The target is a YtkA-like domain-containing protein from Hydrogenothermaceae.

Target sequence: MKKLYFLMVFIAGFLAFSCTSKEGFKKELSEGDIKVVITSDQPPHVGINKWKLKIYQNGQTVTDAVVKINGYMPPMPGMPEMSFDYPVKKAGDYYQSDVNLSMGGTWQITITVEKGGKTHKLKFGFNL

Starting minibinder: MEREIMEIMMRIEMEYRRHARRMPRRQRRELRRMIRYMRRNYRQFRRTIRQLRRERGGRRRERLIRQIEEQMLQFMERFYARFQAVLRD

The two are predicted to dock like this:
Amino acid sequence: MKKLYFLMVFIAGFLAFSCTSKEGFKKELSEGDIKVVITSDQPPHVGINKWKLKIYQNGQTVTDAVVKINGYMPPMPGMPEMSFDYPVKKAGDYYQSDVNLSMGGTWQITITVEKGGKTHKLKFGFNL
Amino acid sequence: MEREIMEIMMRIEMEYRRHARRMPRRQRRELRRMIRYMRRNYRQFRRTIRQLRRERGGRRRERLIRQIEEQMLQFMERFYARFQAVLRD
């Protein structure tokens, strides 16, 4: 009994170490009765970001919406403002997108969800 | 499309060198900062493309590469317009 307990504690400690070596990312957004949950295996970073989007309406999974992602960089001294649209694909019960955050600076992300003749815009931002 | 991006970048660098001696110090410093930012963005673009090309290819990968090239070309064109505005200020 005690020998097995020591082995289980050692294995659990080793697995916890492995889990902490990889950072995830989760962002929840709400607008009206729409909720969008964005997940990735990495925080936002310069380069390609692989985002999964789960969409809910009144707690029910949404798979029949048109989903768009826009990334906006506001103008800075000597630097032009930029706006990029990222393709979004449906993948079963979620949506996914390869979001290329092409340069460091301020990013403003807009998720547009079109469902039932209504348009919902959900926004968040970060600095890279 | 990479050829077009490189040609714009090379033109910016050449225009800077041609006019650098005749510029006020403040303008020259601003343009140098802009060029450093442009170079950083280009290096990141090259890294991203290189990483994608190491993956086994398919239509999805090729479309993503083209999309990233289009984004970089859009940046270079807008950056060049801004560079010219600062150069002529």

Every structure and every effect on binding described here was computed, not measured.

The first trial made three edits to the binder, E30Q, N41D and F79Y, and the variant was predicted to bind far less strongly than the start. N41, on helix 2, had rested against the target's M103, and F79, on helix 3, against its M79, while E30 only grazed its G78. The variant could not be placed reliably on the target. A charge and a hydroxyl may have been unwelcome beside two greasy methionines, but no single edit could be blamed.

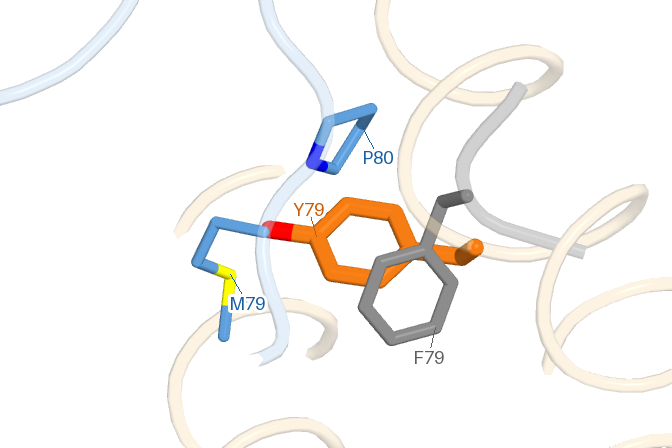
F79Y overlaid on the starting pose near the target's M79 and P80, with the old side chain gray, the new one orange and target residues blue. Dashes in these pictures mark polar contacts in a single prediction; some don't hold up in repeat predictions, and the text doesn't count them.

Next came R33G, Y37M and Q71M, whose modelled binding was weaker than that of the running best, still the start. Position 33 had no lasting contact either way. M37 kept the tyrosine's contact with the target's M79 but lost M103. M71 lay against the target's F84, Y86 and N100, giving up the glutamine's hydrogen bond to N100. The added nonpolar contact apparently did not cover these losses, and glycine may also have loosened helix 2.

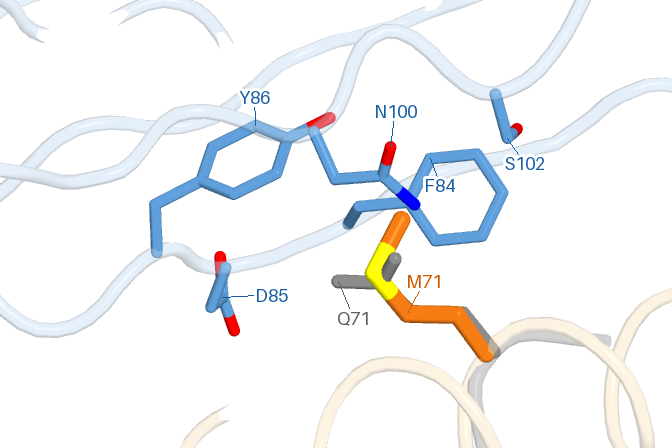
Q71M beside the target's F84, Y86 and N100.

Together, R60A, Q67W and F75Y were predicted to weaken binding. Both new rings touched more of the target: W67 added Y86, and Y75 added M79 and P80. Alanine, however, erased the salt bridge from R60 to the target's D98, and the binder's R78 lost its hydrogen bond to the target's E81 backbone. Those polar links may have been worth more than the extra surface.

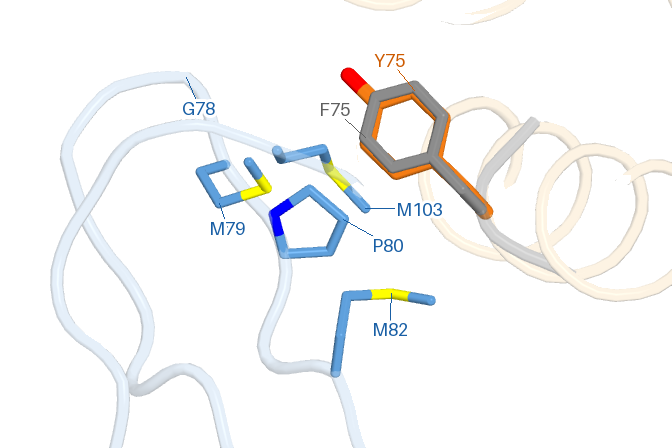
F75Y among the target's M79, P80, M82 and M103.

I68N, tried alone, came out ahead of the running best in the prediction and was carried forward. Isoleucine had leaned on the target's I48 and N100, whereas asparagine hydrogen-bonded to N100, a natural pairing of two amides. The binder also gained a hydrogen bond from Q71 to the target's S102, another from R33 to its P77 backbone, and a salt bridge from R63 to its D98. Helix 2 lost some packing, so a better polar match seems to have mattered more.

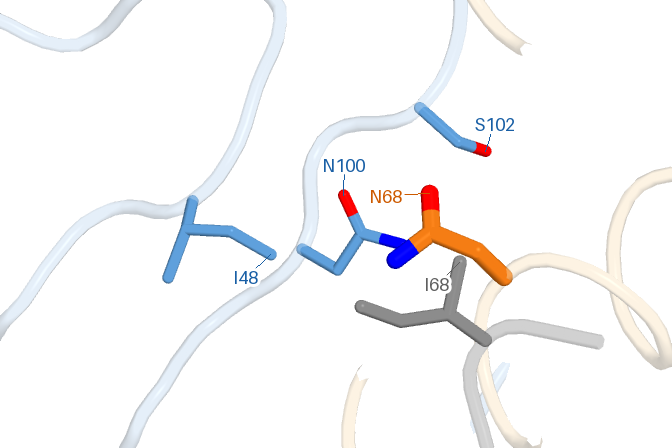
I68N with the target's I48, N100 and S102.

The combination of T48K, Q71L and R78P was classed as sharply reducing predicted affinity. No dependable bound structure emerged. In the running best, Q71 had hydrogen-bonded to the target's N100 and S102, which leucine cannot do, and R78 had held its P80 and E81. Proline also tends to break helices. Either change could have done the damage, as could a new charge at binder position 48.

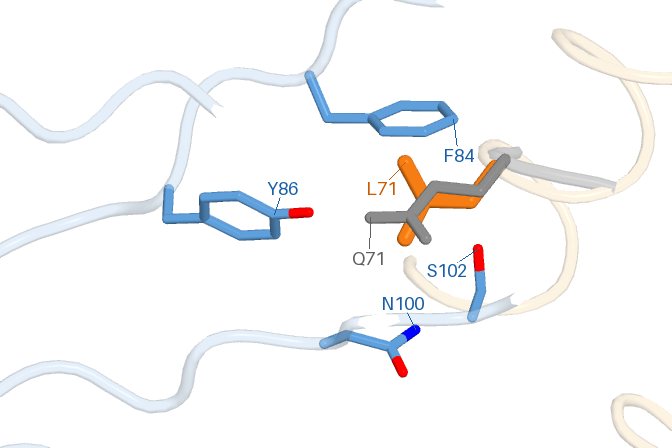
Q71L overlaid on the earlier pose, near the target's F84, N100 and S102.

The T48I variant was expected to bind about as strongly as the running best, and was not kept. Threonine had only brushed the target's G47, and isoleucine settled against it. Glycine offers little surface to bury, which may be why the closer fit earned nothing.

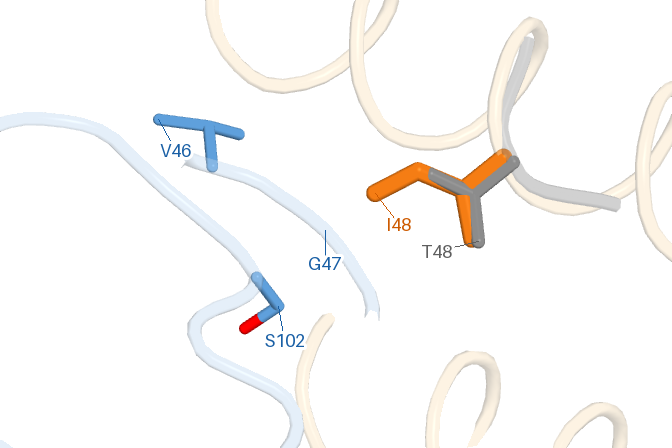
T48I next to the target's V46 and G47.

For Q44E with R82L, computed binding was stronger than that of the running best, and both edits stayed. Position 44 remained against the target's V46. R82 had hydrogen-bonded to the target's M76 backbone, while leucine instead nestled against G78, M79 and P80, a largely nonpolar target loop. That looks like a good chemical match, though the edits were never separated. Elsewhere, the binder's N41 gained a hydrogen bond to the target's G104 backbone, and R33 lost its bond to the target's P77.

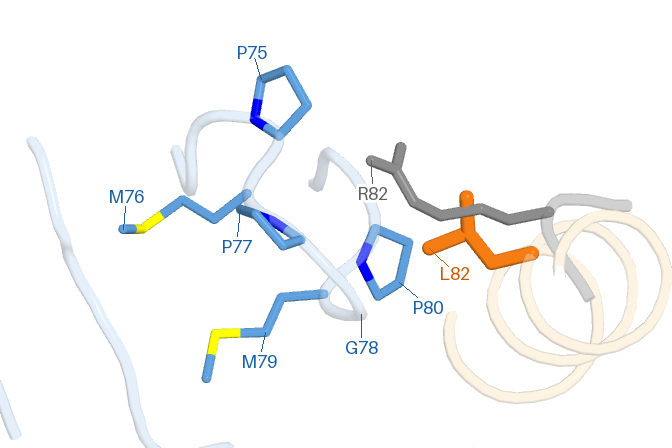
R82L along the target's loop from P75 to P80.

R59E, R63Y and M72H jointly strengthened predicted binding, and all three joined the running best. Position 59 stayed out of contact. Y63 traded a salt bridge with the target's D98 for contact with its P87, and aromatic rings often sit well on proline. M72 had made no lasting contact, but histidine reached the target's S102 and M103 and hydrogen-bonded to the S102 backbone. These gains presumably outweighed the hydrogen bonds lost from N41 and Q71 to the target's G104 and N100.

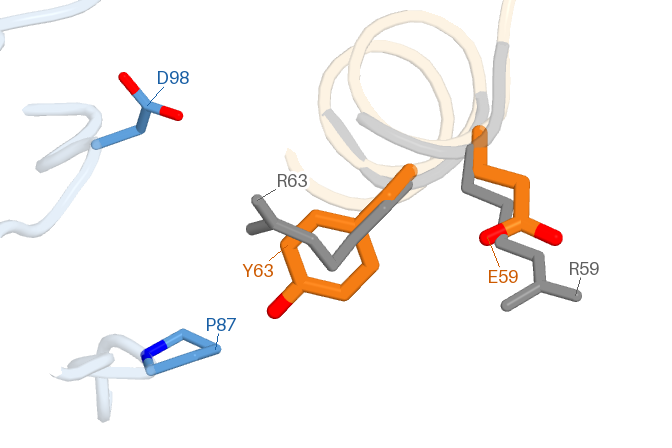
R63Y and R59E, with the target's P87 and D98.

L64H with Q74D was forecast to fall behind the running best. H64 kept the leucine's contacts with the target's I48 and D98 and added a hydrogen bond to D98, while D74 still touched the target's M82. However, the binder's H72 let go of the target's S102, and T48 of its I48. Those losses, or a carboxylate beside methionine, may have cost more than the new bond returned.

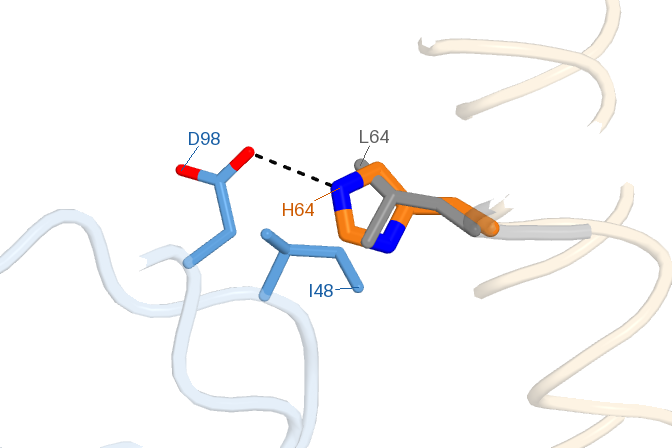
L64H beside the target's I48 and D98.

The prediction for E44L, L52M and L64Y was reduced affinity. L44 stayed on the target's V46, M52 made fuller contact with its I48, and Y64 hydrogen-bonded to its D98. Other hydrogen bonds appeared too, but Y63 left the target's P87 and H72 lost its backbone bond. As in the previous trial, a ring at position 64 may have nudged neighbouring contacts out of place.

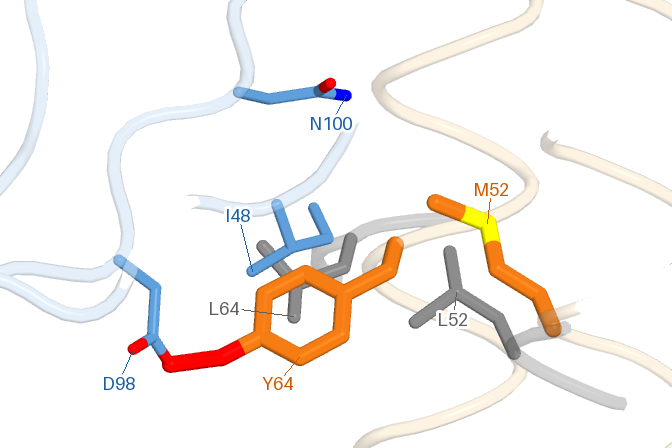
L64Y and L52M near the target's I48, D98 and N100.

The R33F variant was predicted to bind about as well as the running best, and was set aside. Neither arginine nor phenylalanine held a steady contact with the target, so even this large change in chemistry apparently had little to act on.

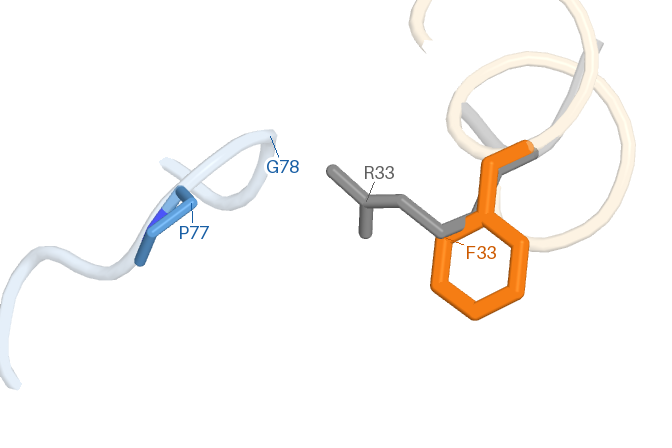
R33F with the target's P77 and G78.

With Y37Q, L52F and Q74Y, modelled binding was far weaker than that of the running best. F52 pressed on the target's I48, and Y74 spanned its M82 and F84. Q37 still touched the target's M79 but lacked the tyrosine's hydrogen bond to the G104 backbone, and H72 came away from the target's S102. The bulky rings may have shifted the helices, though the contacts did not fully explain so large a drop.

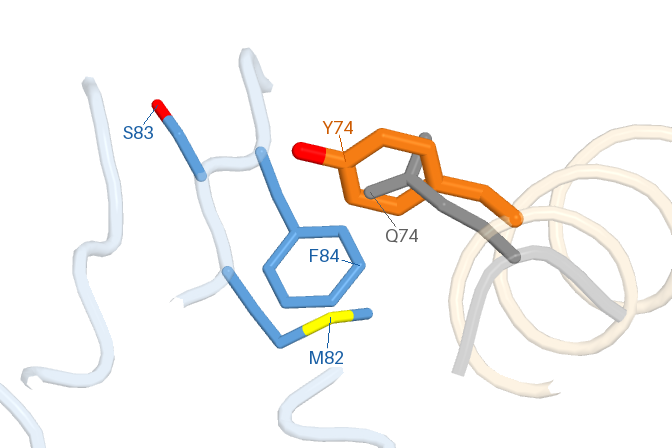
Q74Y beside the target's M82, S83 and F84.

R33W, Y37S and Q71D weakened binding in the calculation. Tryptophan found the target's P77 and G78, but the small serine lost the tyrosine's hold on its M79 and G104. D71 stayed against the target's F84 without bonding to S102, and H72 lost that serine as well. Aspartate is shorter than glutamine and charged, so it plausibly fit poorly beside an aromatic ring.

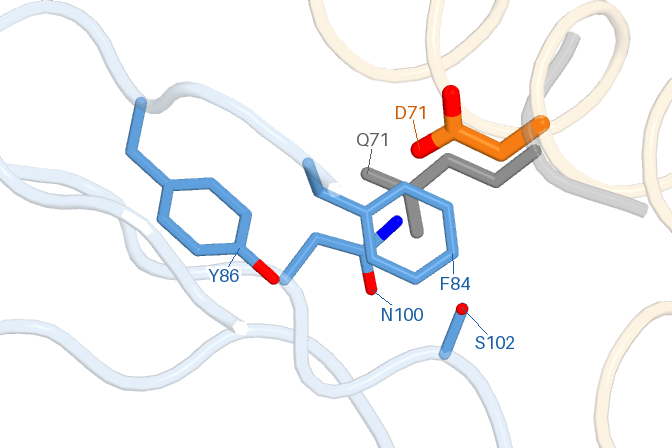
Q71D with the target's F84, N100 and S102.

Y37N, N41A and R78K were expected to finish level with the running best, and were not adopted. N37 kept contact with the target's M79, and N41 had only skimmed the surface before alanine withdrew from it. Lysine preserved the arginine's contacts with the target's P80 and E81 backbone and added M82. The binder's E44 took over hydrogen bonding to the target's G104, perhaps compensating for the tyrosine. H72 lost the target's S102 here too, so that loss did not always mean a weaker prediction.

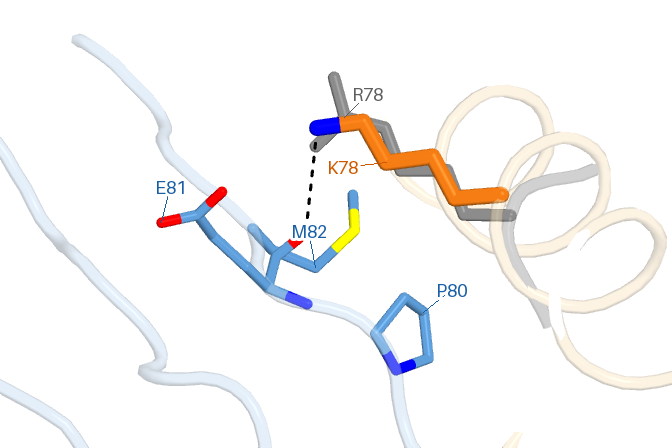
R78K next to the target's P80, E81 and M82.

F79L was classed as neutral for predicted affinity, leaving the running best in place. Phenylalanine had rested on the target's P80, which leucine hardly reached, and the binder's L82 lost part of its hold on that loop. Meanwhile R33 and Y37 picked up the target's P77 and G78, possibly making up the difference.

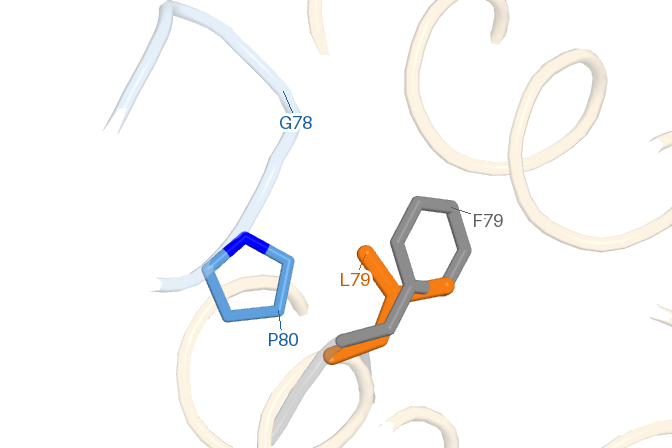
F79L near the target's G78 and P80.

The Q71K variant was predicted to bind far less strongly, and this time a single edit was responsible. Glutamine had sat against the target's F84 and S102, hydrogen-bonding to the serine. With lysine, no trustworthy complex was found. The likely reading is that this spot suits a neutral amide and has trouble accommodating a long, charged side chain.

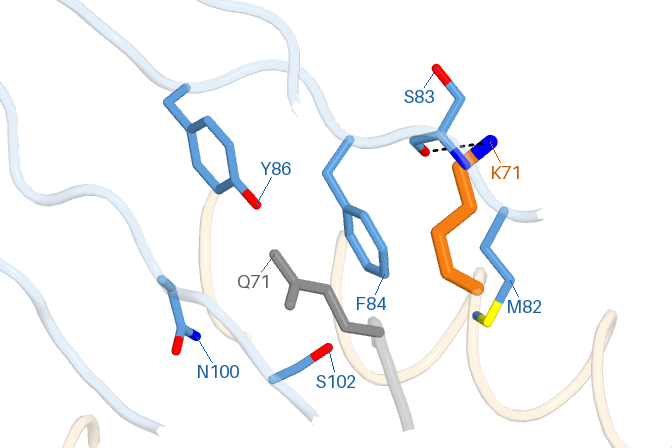
Q71K overlaid on the earlier pose, among the target's F84, Y86, N100 and S102.

For T48V, R60L and Q67H, computed binding was far below that of the running best. V48 kept the contact with the target's I48, and H67 turned a glancing approach into a hydrogen bond to its D85 backbone. Leucine removed an unfavourable pairing of R60 with the target's K50, but also the salt bridge to its D98. Q71 and H72 loosened around the target's S102 as well. The missing salt bridge is a reasonable suspect, although both trials that replaced R60 also changed Q67.

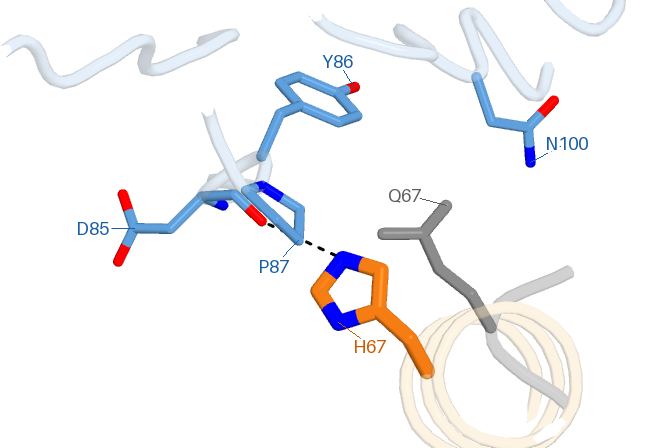
Q67H beside the target's D85, Y86 and P87.

The best design overall carried Q44E, R59E, R63Y, I68N, M72H and R82L. It had a confidently modelled interface and was predicted to bind far better than the start.

Final sequence: MEREIMEIMMRIEMEYRRHARRMPRRQRRELRRMIRYMRRNYREFRRTIRQLRRERGGERREYLIRQNEEQHLQFMERFYALFQAVLRD

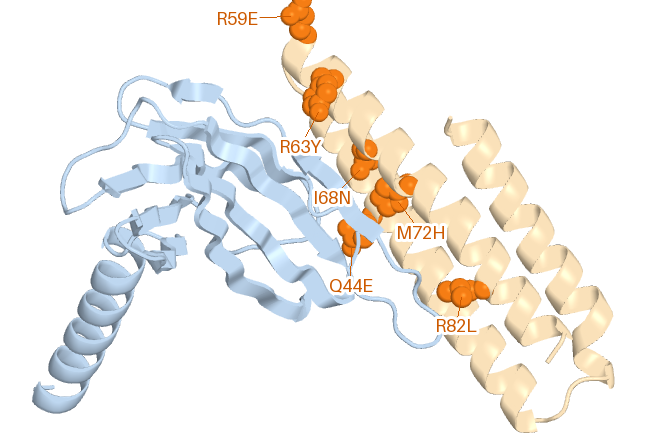
The final complex, with the target pale blue, the binder pale orange and side chains that differ from the start as orange spheres.

Against this target, the predictions favored a binder whose helix 3 has a polar centre and nonpolar contacts on either side. At the centre, N68, Q71 and H72 offered hydrogen bonds to the target's N100 and S102, with single edits supporting neutral amides at 68 and 71. On one side, hydrophobic F75, F79 and L82 covered the target's methionine-rich patch around P80, and a long basic residue at 78 reached its E81 backbone. On the other, Y63 and L64 met the target's P87 and I48, and R60 paired with its D98. Helix 2 added support through Y37, E44 and T48.

The predictions tolerated R33F, T48I and F79L. They went against every design that replaced Q71 and, with less certainty about the cause, those that removed R60, put a ring at 64 or placed proline in helix 3. Larger side chains often added contacts without improving predicted binding, so extra bulk looks worthwhile only where it suits the local chemistry and keeps the polar centre engaged.